# Reading the interface of a minibinder against a Pseudomonas transglutaminase-like protein

The starting design is a 70-residue helical minibinder that lays its fourth helix across a transglutaminase-like domain-containing protein from Pseudomonas. All structures and outcomes here are computed predictions, and none has been measured.

Target sequence: MAHELHQLLSVYEAAPVECDGFVRLAHTALVNAGIQHRCLFGRVSSSDGATVSPVHLWIELEDGSLVDYRARMWLGEVTTVPHGIFNPADFPEWRYEGVQVDVPVASSALVAILTAPMPVFA

Starting binder: NVEPIIYDERFAEFIRALRRLADENDKNPESIRKHVKKLFEDSGVDKDFEFILMQYLMYYVQQRRRRRRR

Predicted complex (target, then binder):
Amino acid sequence: MAHELHQLLSVYEAAPVECDGFVRLAHTALVNAGIQHRCLFGRVSSSDGATVSPVHLWIELEDGSLVDYRARMWLGEVTTVPHGIFNPADFPEWRYEGVQVDVPVASSALVAILTAPMPVFA
Amino acid sequence: NVEPIIYDERFAEFIRALRRLADENDKNPESIRKHVKKLFEDSGVDKDFEFILMQYLMYYVQQRRRRRRR
């Protein structure tokens, strides 16, 4: 299951989007695939309280796994920061706290734009 | 259809202005996001246009921040 979801969602990893853009792309893919999930809005903090993310979005799957391909963008490119599809219990150093939000499905045109290379703005 | 919008010179000009403001003020990403959202409040701007603009701006801001942390 996790491998198949990774294949579905990892195609958006390189998209020039932040967490909300990623969640919207992933939400659209999960809706289209009929996979139950919730979109969450909140923050990610270290257990010692020293580090707190800015406002962040992620996905919670039916089995409690989280989807977050953008935590490392803010929290650091290190393996102790979660990335991809993971069980939050495996990352006790990090606490995900948020509330469910409605995320609109992206049209195929919007998906195409958000996943294409960003235009050059010289 | 939003594809023509991303090639519109007004869109490009707006992105460049927001990036310059972000570069000049070196503010944290959360503050930048809140400021830009306030600019679009009650503007009547197409929601997809605003969303694309926000992604292009915030991705730039995060990539600049990551380079500076090295």
């Amino acid at each position: 299951m996790a491998h198949e979801l990774h294949q579905l969602l990892s195609v958006y990893e390189a998209a020039p989007v932040e967490c909300d853009g990623f969640v919207r792309l992933a939400h659209t893919a999960l809706v289209n695939a009929g996979i139950q999930h919730r979109c969450l809005f909140g923050r990610v903090s270290s257990s010692d309280g020293a580090t707190v993310s800015p406002v962040h979005l992620w996905i919670e799957l039916e089995d409690g796994s989280l989807v977050d391909y953008r935590a490392r963008m803010w929290l650091g490119e290190v393996t102790t920061v979660p990335h991809g599809i993971f069980n939050p219990a495996d990352f006790p150093e990090w606490r995900y706290e948020g509330v469910q939000v409605d995320v609109p499905v992206a049209s195929s045109a919007l998906v195409a734009i958000l996943t294409a290379p960003m235009p050059v703005f010289a | 259809n939003v594809e023509p919008i991303i090639y519109d010179e007004r869109f490009a000009e707006f992105i460049r202005a927001l990036r310059r403001l972000a570069d000049e003020n070196d503010k944290n990403p959360e503050s930048i996001r809140k400021h830009v959202k306030k600019l679009f409040e009650d503007s009547g701007v197409d929601k997809d246009f605003e969303f694309i603009l926000m992604q292009y701006l915030m991705y730039y801001v995060q990539q600049r921040r990551r380079r500076r942390r090295r």

On helix 4, binder F51, I52, Q55, Y56 and Y59 cover a largely nonpolar target surface that includes V17, G21, L110, I113, L114 and M118. Helix 2 gathers around target F121, while helix 1 touches target I113 and P119. Salt bridges join binder E30 to target R43, binder R33 to target E18 and D20, binder D48 to target R24, and binder R66 to target E77.

Each step swaps binder residues in the template, the best design so far.

## Step 1

Problem: What do V2->M and Q55->L do to the starting design?

Solution: Predicted binding is far weaker, and the template stays. Binder Q55 hydrogen-bonds to target D20 and the backbone of target E18, whereas binder V2 only grazes target I113. Leucine lacks the bonding amide and may fit poorly, but the variant has no reliable placement and neither swap is isolated.

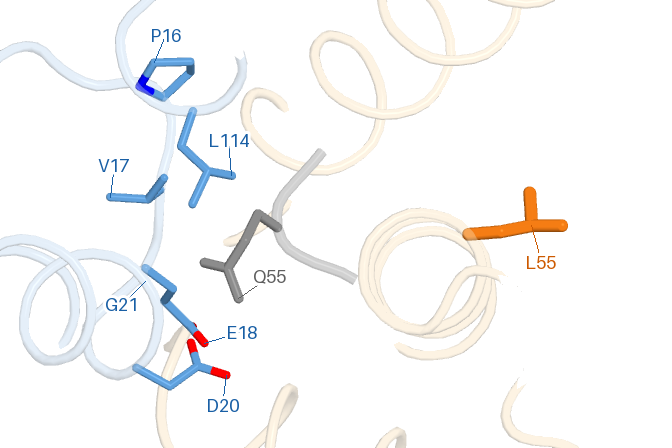
Q55->L is overlaid on the earlier pose near target V17, E18 and D20, with the old side chain gray, the new one orange and target residues blue. The close-ups each come from a single predicted structure, whose polar contacts are dashed; the text counts only contacts that most of the models share.

## Step 2

Problem: How does the design fare with Y7->L, I15->G and E30->T?

Solution: It is far inferior by the score and is dropped. In the template, Y7 rests on target P119, I15 meets target F121, and E30 pairs with target R43. The variant's position is uncertain, but losing nonpolar bulk or the negative charge could each be costly.

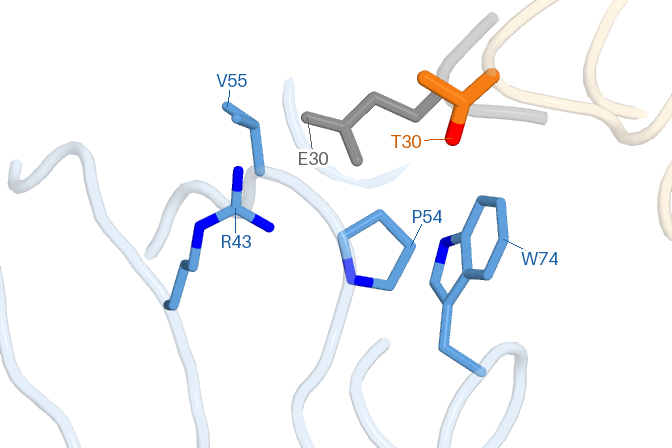
E30->T is shown with target R43, P54, V55 and W74.

## Step 3

Problem: What follows from I6->F and D48->F?

Solution: The modelled interaction gets much weaker, so neither is kept. Phenylalanine cannot replace the salt bridge from binder D48 to target R24, and it may crowd target I113 where binder I6 sits. No dependable pose emerges to test either idea.

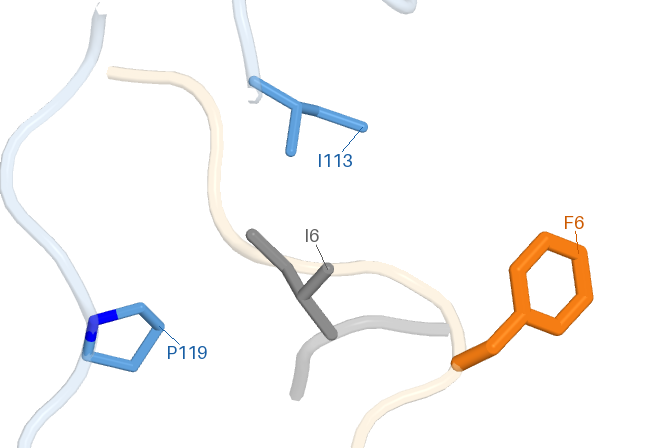
I6->F is laid onto the earlier pose beside target I113 and P119.

## Step 4

Problem: What is the effect of I15->M, D48->E and Q62->G?

Solution: Predicted binding is far stronger, and this becomes the template. Binder M15 keeps the contact with target F121, and binder E48 trades the bridge to target R24 for packing against target L110. Glycine gives up binder Q62's hydrogen bond to target E18 and only brushes target M73 and W74.

Elsewhere, binder P29 reaches target P54, and binder E30 bonds to the backbone of target V55. Helix 3 may therefore sit better, though no single swap can take the credit.

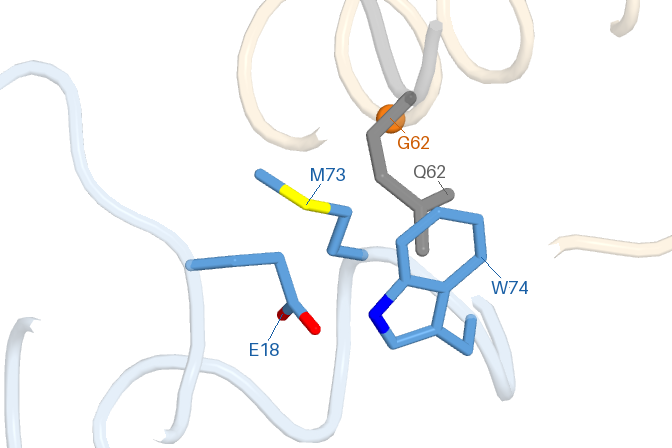
Q62->G appears with target E18, M73 and W74.

## Step 5

Problem: How do F51->R, Q55->N and Y56->W compare with the template?

Solution: They are predicted to weaken binding greatly and are discarded. Arginine puts a positive charge where binder F51 lies against target R24 and L114. Asparagine shortens the reach toward target D20, and tryptophan enlarges the ring beside target M118 and P119. Any of these could explain why no convincing pose forms.

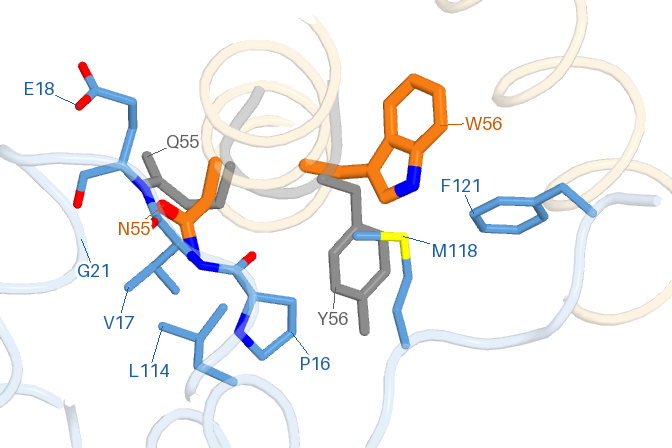
Q55->N and Y56->W are overlaid on the earlier pose near target V17, E18, L114, M118 and F121.

## Step 6

Problem: What happens with R16->Q and E48->Q?

Solution: The pair is far inferior by the score, leaving the template in place. Binder R16 lies against target F121 and bonds to its backbone, while binder E48 touches target L110. Their charges may help orient the binder, but the variant's placement is too uncertain to tell.

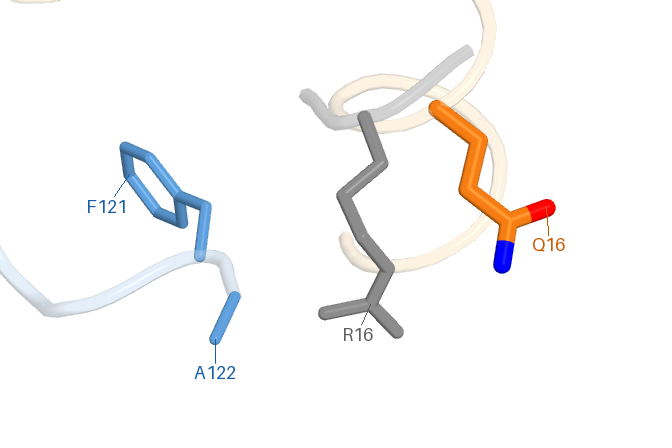
R16->Q is laid onto the earlier pose beside target F121 and A122.

## Step 7

Problem: Do G62->L and R65->A alter predicted binding?

Solution: It is about the same, and the template stays. Binder L62 settles against target E18, M73 and W74, while alanine loses binder R65's packing and backbone hydrogen bond at target W74. The bridge from binder E30 to target R43 also disappears, so gains and losses may cancel.

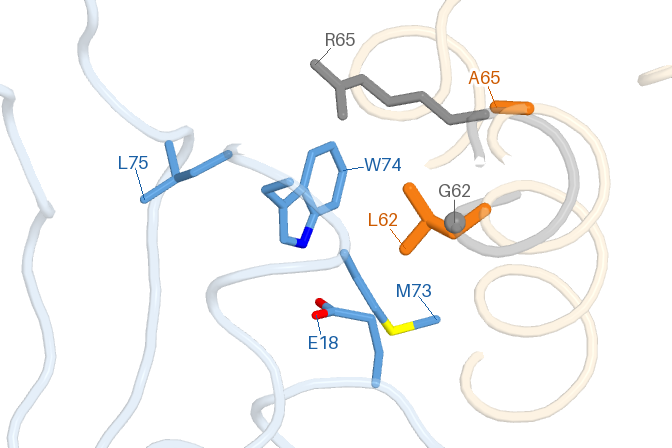
G62->L and R65->A are shown with target E18, M73, W74 and L75.

## Step 8

Problem: Where do P4->D and E30->D leave the design?

Solution: It is superior by the score, and both swaps carry forward. Binder position 4 has no lasting target contact before or after. Binder D30 keeps the bridge to target R43 and the bond to the backbone of target V55, while binder M58 and Q63 newly meet target W74 and M73, respectively. The shorter acid may hold this edge more snugly, although its effect is not isolated.

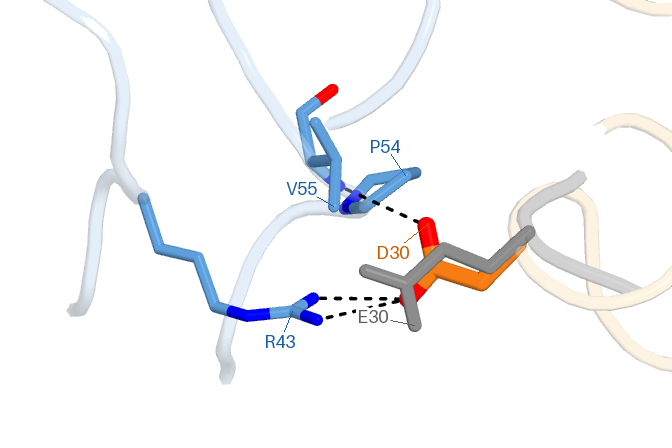
E30->D appears beside target R43, P54 and V55.

## Step 9

Problem: What comes of R19->H and M54->L?

Solution: The modelled interaction gets weaker, and the pair is set aside. Binder H19 still touches target F121, as arginine does. Binder L54 loses methionine's faint contact with target D20, and binder F51 parts from target L114. That loosening may matter, but the contacts do not reveal which swap is responsible.

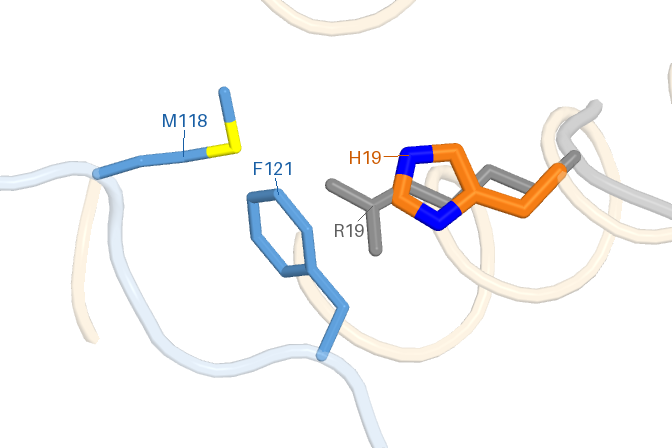
R19->H is shown with target M118 and F121.

## Step 10

Problem: How does the template respond to I6->L, P29->E and Y56->F?

Solution: Predicted binding is much weaker, so none is adopted. Binder I6 meets target I113, binder P29 sits against target P54 and W74, and binder Y56 covers target M118, P119 and F121. A charge in place of proline may suit its nonpolar neighbours poorly. Without a trustworthy pose, the two subtler swaps remain suspects too.

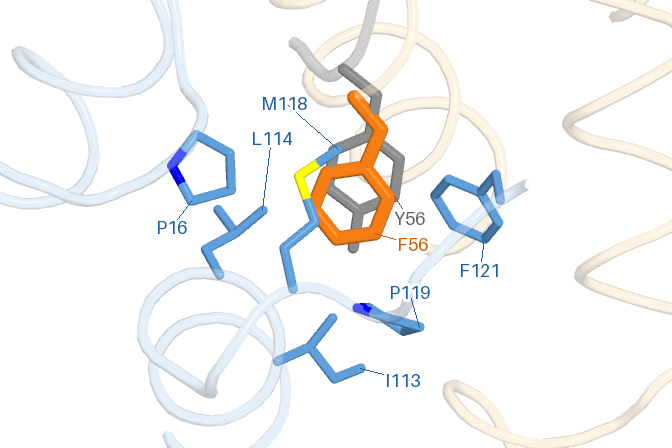
Y56->F appears among target L114, M118, P119 and F121.

## Step 11

Problem: What do D30->K, M58->I and Y59->W do together?

Solution: They are predicted to weaken binding sharply and are dropped. Lysine replaces the acid facing target R43 with a like charge, a plausible source of repulsion. The other swaps reshape binder M58, against target E18 and W74, and binder Y59, against target P16, V17, M73 and M118. The variant cannot be placed reliably.

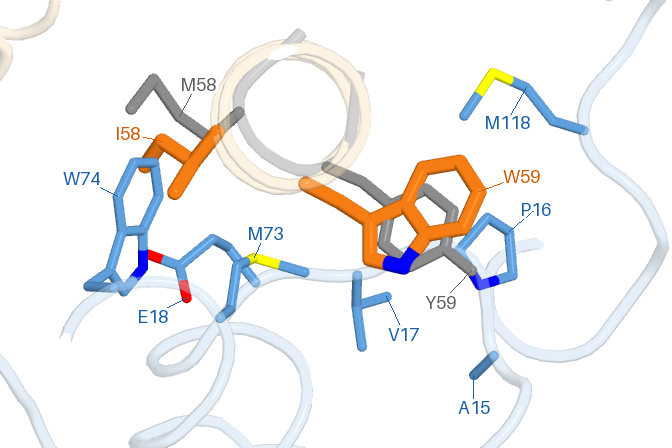
Y59->W and M58->I are overlaid on the earlier pose near target P16, V17, E18, M73 and W74.

## Step 12

Problem: What is the result of R65->A and R66->Q?

Solution: The variant is roughly level by the score, and the template stands. Binder A65 still touches target W74. Binder Q66 stays against target M73 and replaces the salt bridge to target E77 with a hydrogen bond. Neither arginine seems essential in this template.

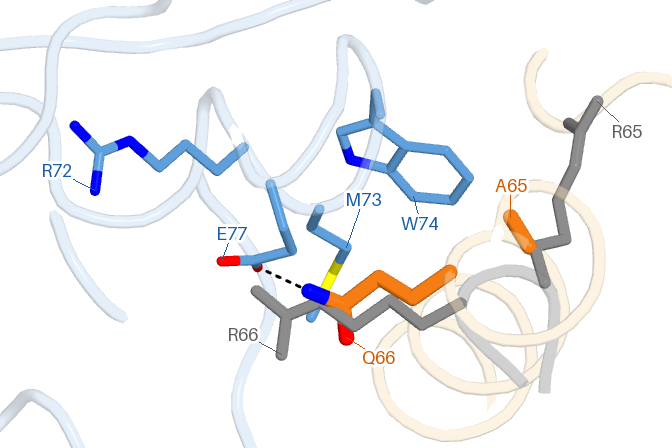
R66->Q and R65->A are shown with target R72, M73, W74 and E77.

## Step 13

Problem: What does Q55->V do on its own?

Solution: The modelled interaction gets stronger, and valine enters the template. Binder Q55 hydrogen-bonds to target D20 and the backbone of target E18 and G21. Valine gives up those bonds and nestles against target V17, D20, G21 and L114. Binder R19 also gains a bond to the backbone of target F121.

A compact nonpolar group may fill this site without the cost of burying an amide. Leucine in step 1 may be too large, though its partner swap clouds that comparison.

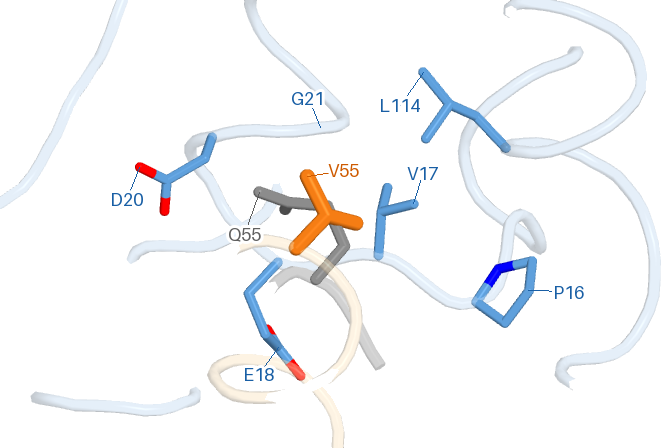
Q55->V appears among target V17, D20, G21 and L114.

## Step 14

Problem: How do E3->F and E50->K affect the design?

Solution: It becomes far inferior by the score, and neither is kept. Binder E3 only skims target A109 and I113, and neither binder E50 nor the new side chains hold a steady contact. Yet the binder shifts, losing contacts with target L110, P119 and F121. Altered overall charge might contribute, but local contacts do not explain the result.

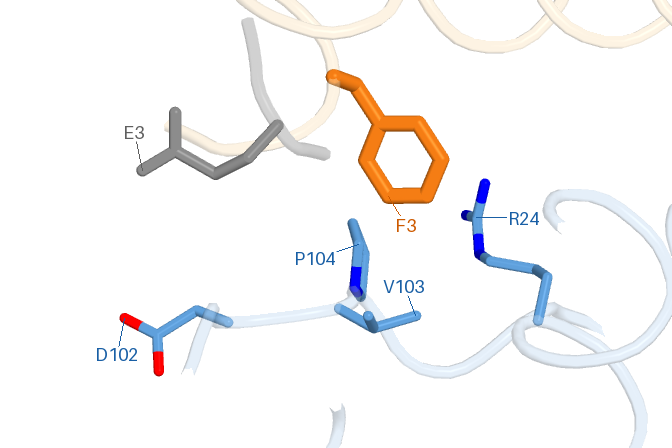
E3->F is shown with target R24, D102, V103 and P104, with the old binder laid onto the new pose.

## Step 15

Problem: What follows from V55->Q and R65->L?

Solution: Predicted binding is weaker, so the template stays. Binder Q55 recovers its hydrogen bonds, while binder L65 still touches target W74 but loses the bond to its backbone. Given step 13, the return to glutamine probably contributes to the decline.

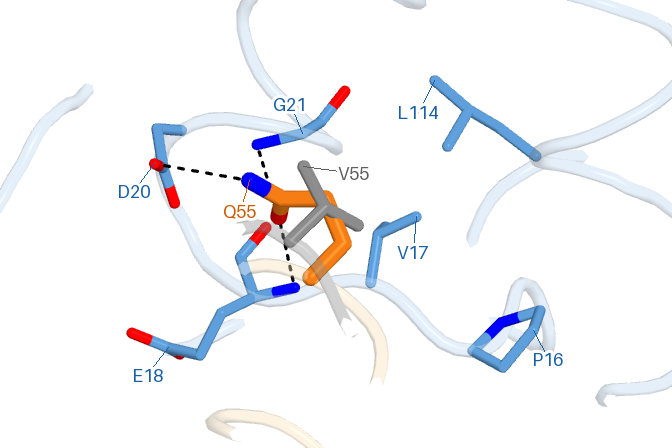
V55->Q is shown with target E18, D20 and G21.

## Step 16

Problem: How does the combination N1->S, V55->Q and R66->K fare?

Solution: It is inferior by the score and is not kept. Binder position 1 stays clear of the target, and binder Q55 regains its polar contacts. Binder R66 bridges to target E18 near the like-charged target R70, whereas lysine pairs with target E77. That new pairing apparently does not make up for losing valine.

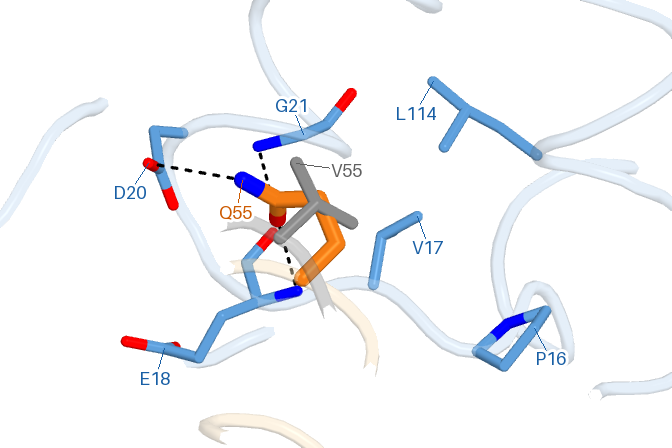
V55->Q appears beside target V17, D20 and L114.

## Step 17

Problem: What is the effect of F11->Y, R19->K and R66->K?

Solution: The modelled interaction gets far weaker, and the template is retained. Binder F11 and R19 both press against target F121, with R19 also bonding to its backbone, but their replacements hardly reach it. Binder K66 again turns from target E18 to target E77. The loosened hold on target F121 is a likely cause, though no swap is isolated.

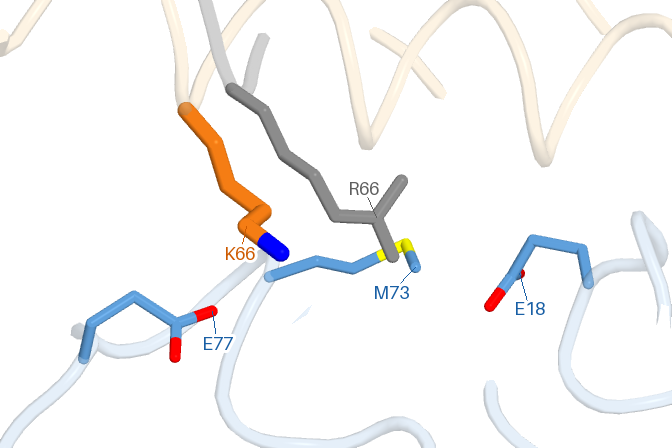
R66->K is shown with target E18, M73 and E77.

## Step 18

Problem: What does V61->A do on its own?

Solution: It is predicted to weaken binding greatly, so valine stays. Binder V61 leans on target W74, which alanine no longer holds. Further along the helix, binder I52 loses target I113, and binder V55 loses target D20 and G21. This small nonpolar contact seems to help seat the whole helix.

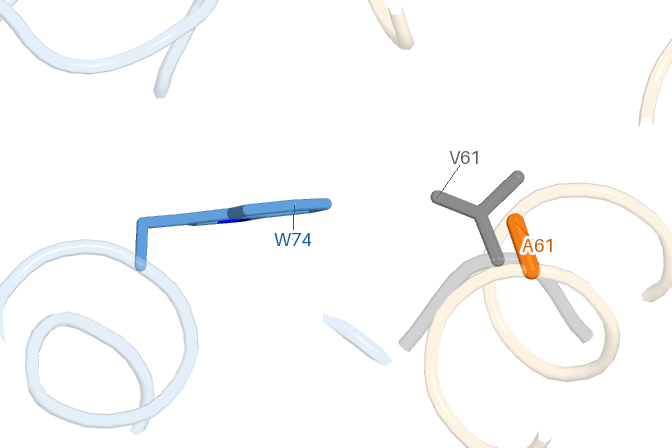
V61->A appears beside target W74.

## Step 19

Problem: What happens with V55->Q and R67->K?

Solution: Predicted binding is weaker, and the template is unchanged. Binder position 67 has no lasting target contact with either side chain. Binder Q55 restores its hydrogen bonds, while binder R19 loses its bond to target F121. As in steps 15 and 16, replacing valine is the probable cost.

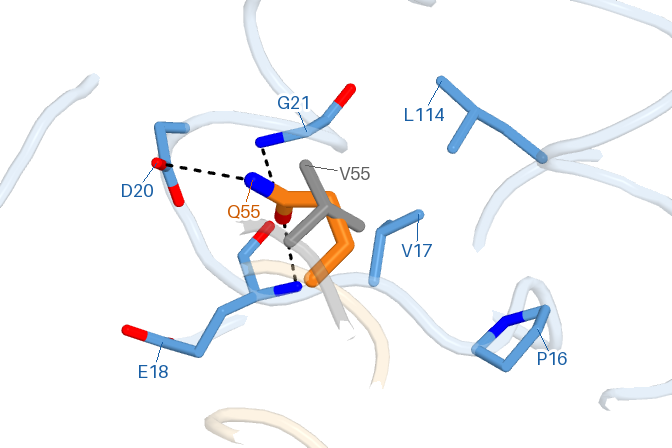
V55->Q is shown among target V17, E18, D20 and G21.

## The final design and what the target favors

The best design is the template from step 13, far superior to the start by the score and with a confidently predicted interface. It carries P4->D, I15->M, E30->D, D48->E, Q55->V and Q62->G.

Final binder: NVEDIIYDERFAEFMRALRRLADENDKNPDSIRKHVKKLFEDSGVDKEFEFILMVYLMYYVGQRRRRRRR

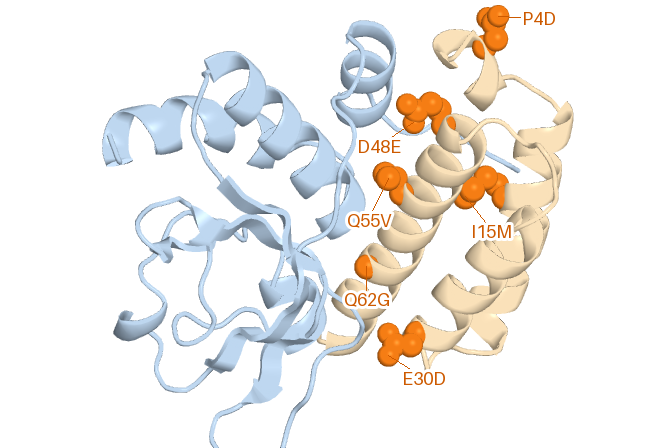
The final complex shows the target in pale blue, the binder in pale orange and the side chains that differ from the start as orange spheres.

The predictions favor a largely nonpolar face on helix 4. The clearest evidence comes from single swaps: valine is preferred to glutamine at binder position 55, over target V17, G21 and L114, and to alanine at binder position 61, against target W74. Binder F51, I52, Y56 and Y59 complete this face with aromatic and branched side chains.

Combined swaps suggest, less firmly, keeping binder F11, M15, R16 and R19 around target F121, proline at binder position 29, and acids at binder positions 30 and 48 facing target R43 and R24. Binder positions 62, 65 and 66 appear more tolerant.

Designs fare poorly in the predictions when they remove those acids, loosen the hold on target F121 or W74, or put larger rings at binder positions 56 and 59, although most of these changes come with others. At the centre of this interface, the predictions favor compact packing over extra hydrogen bonds.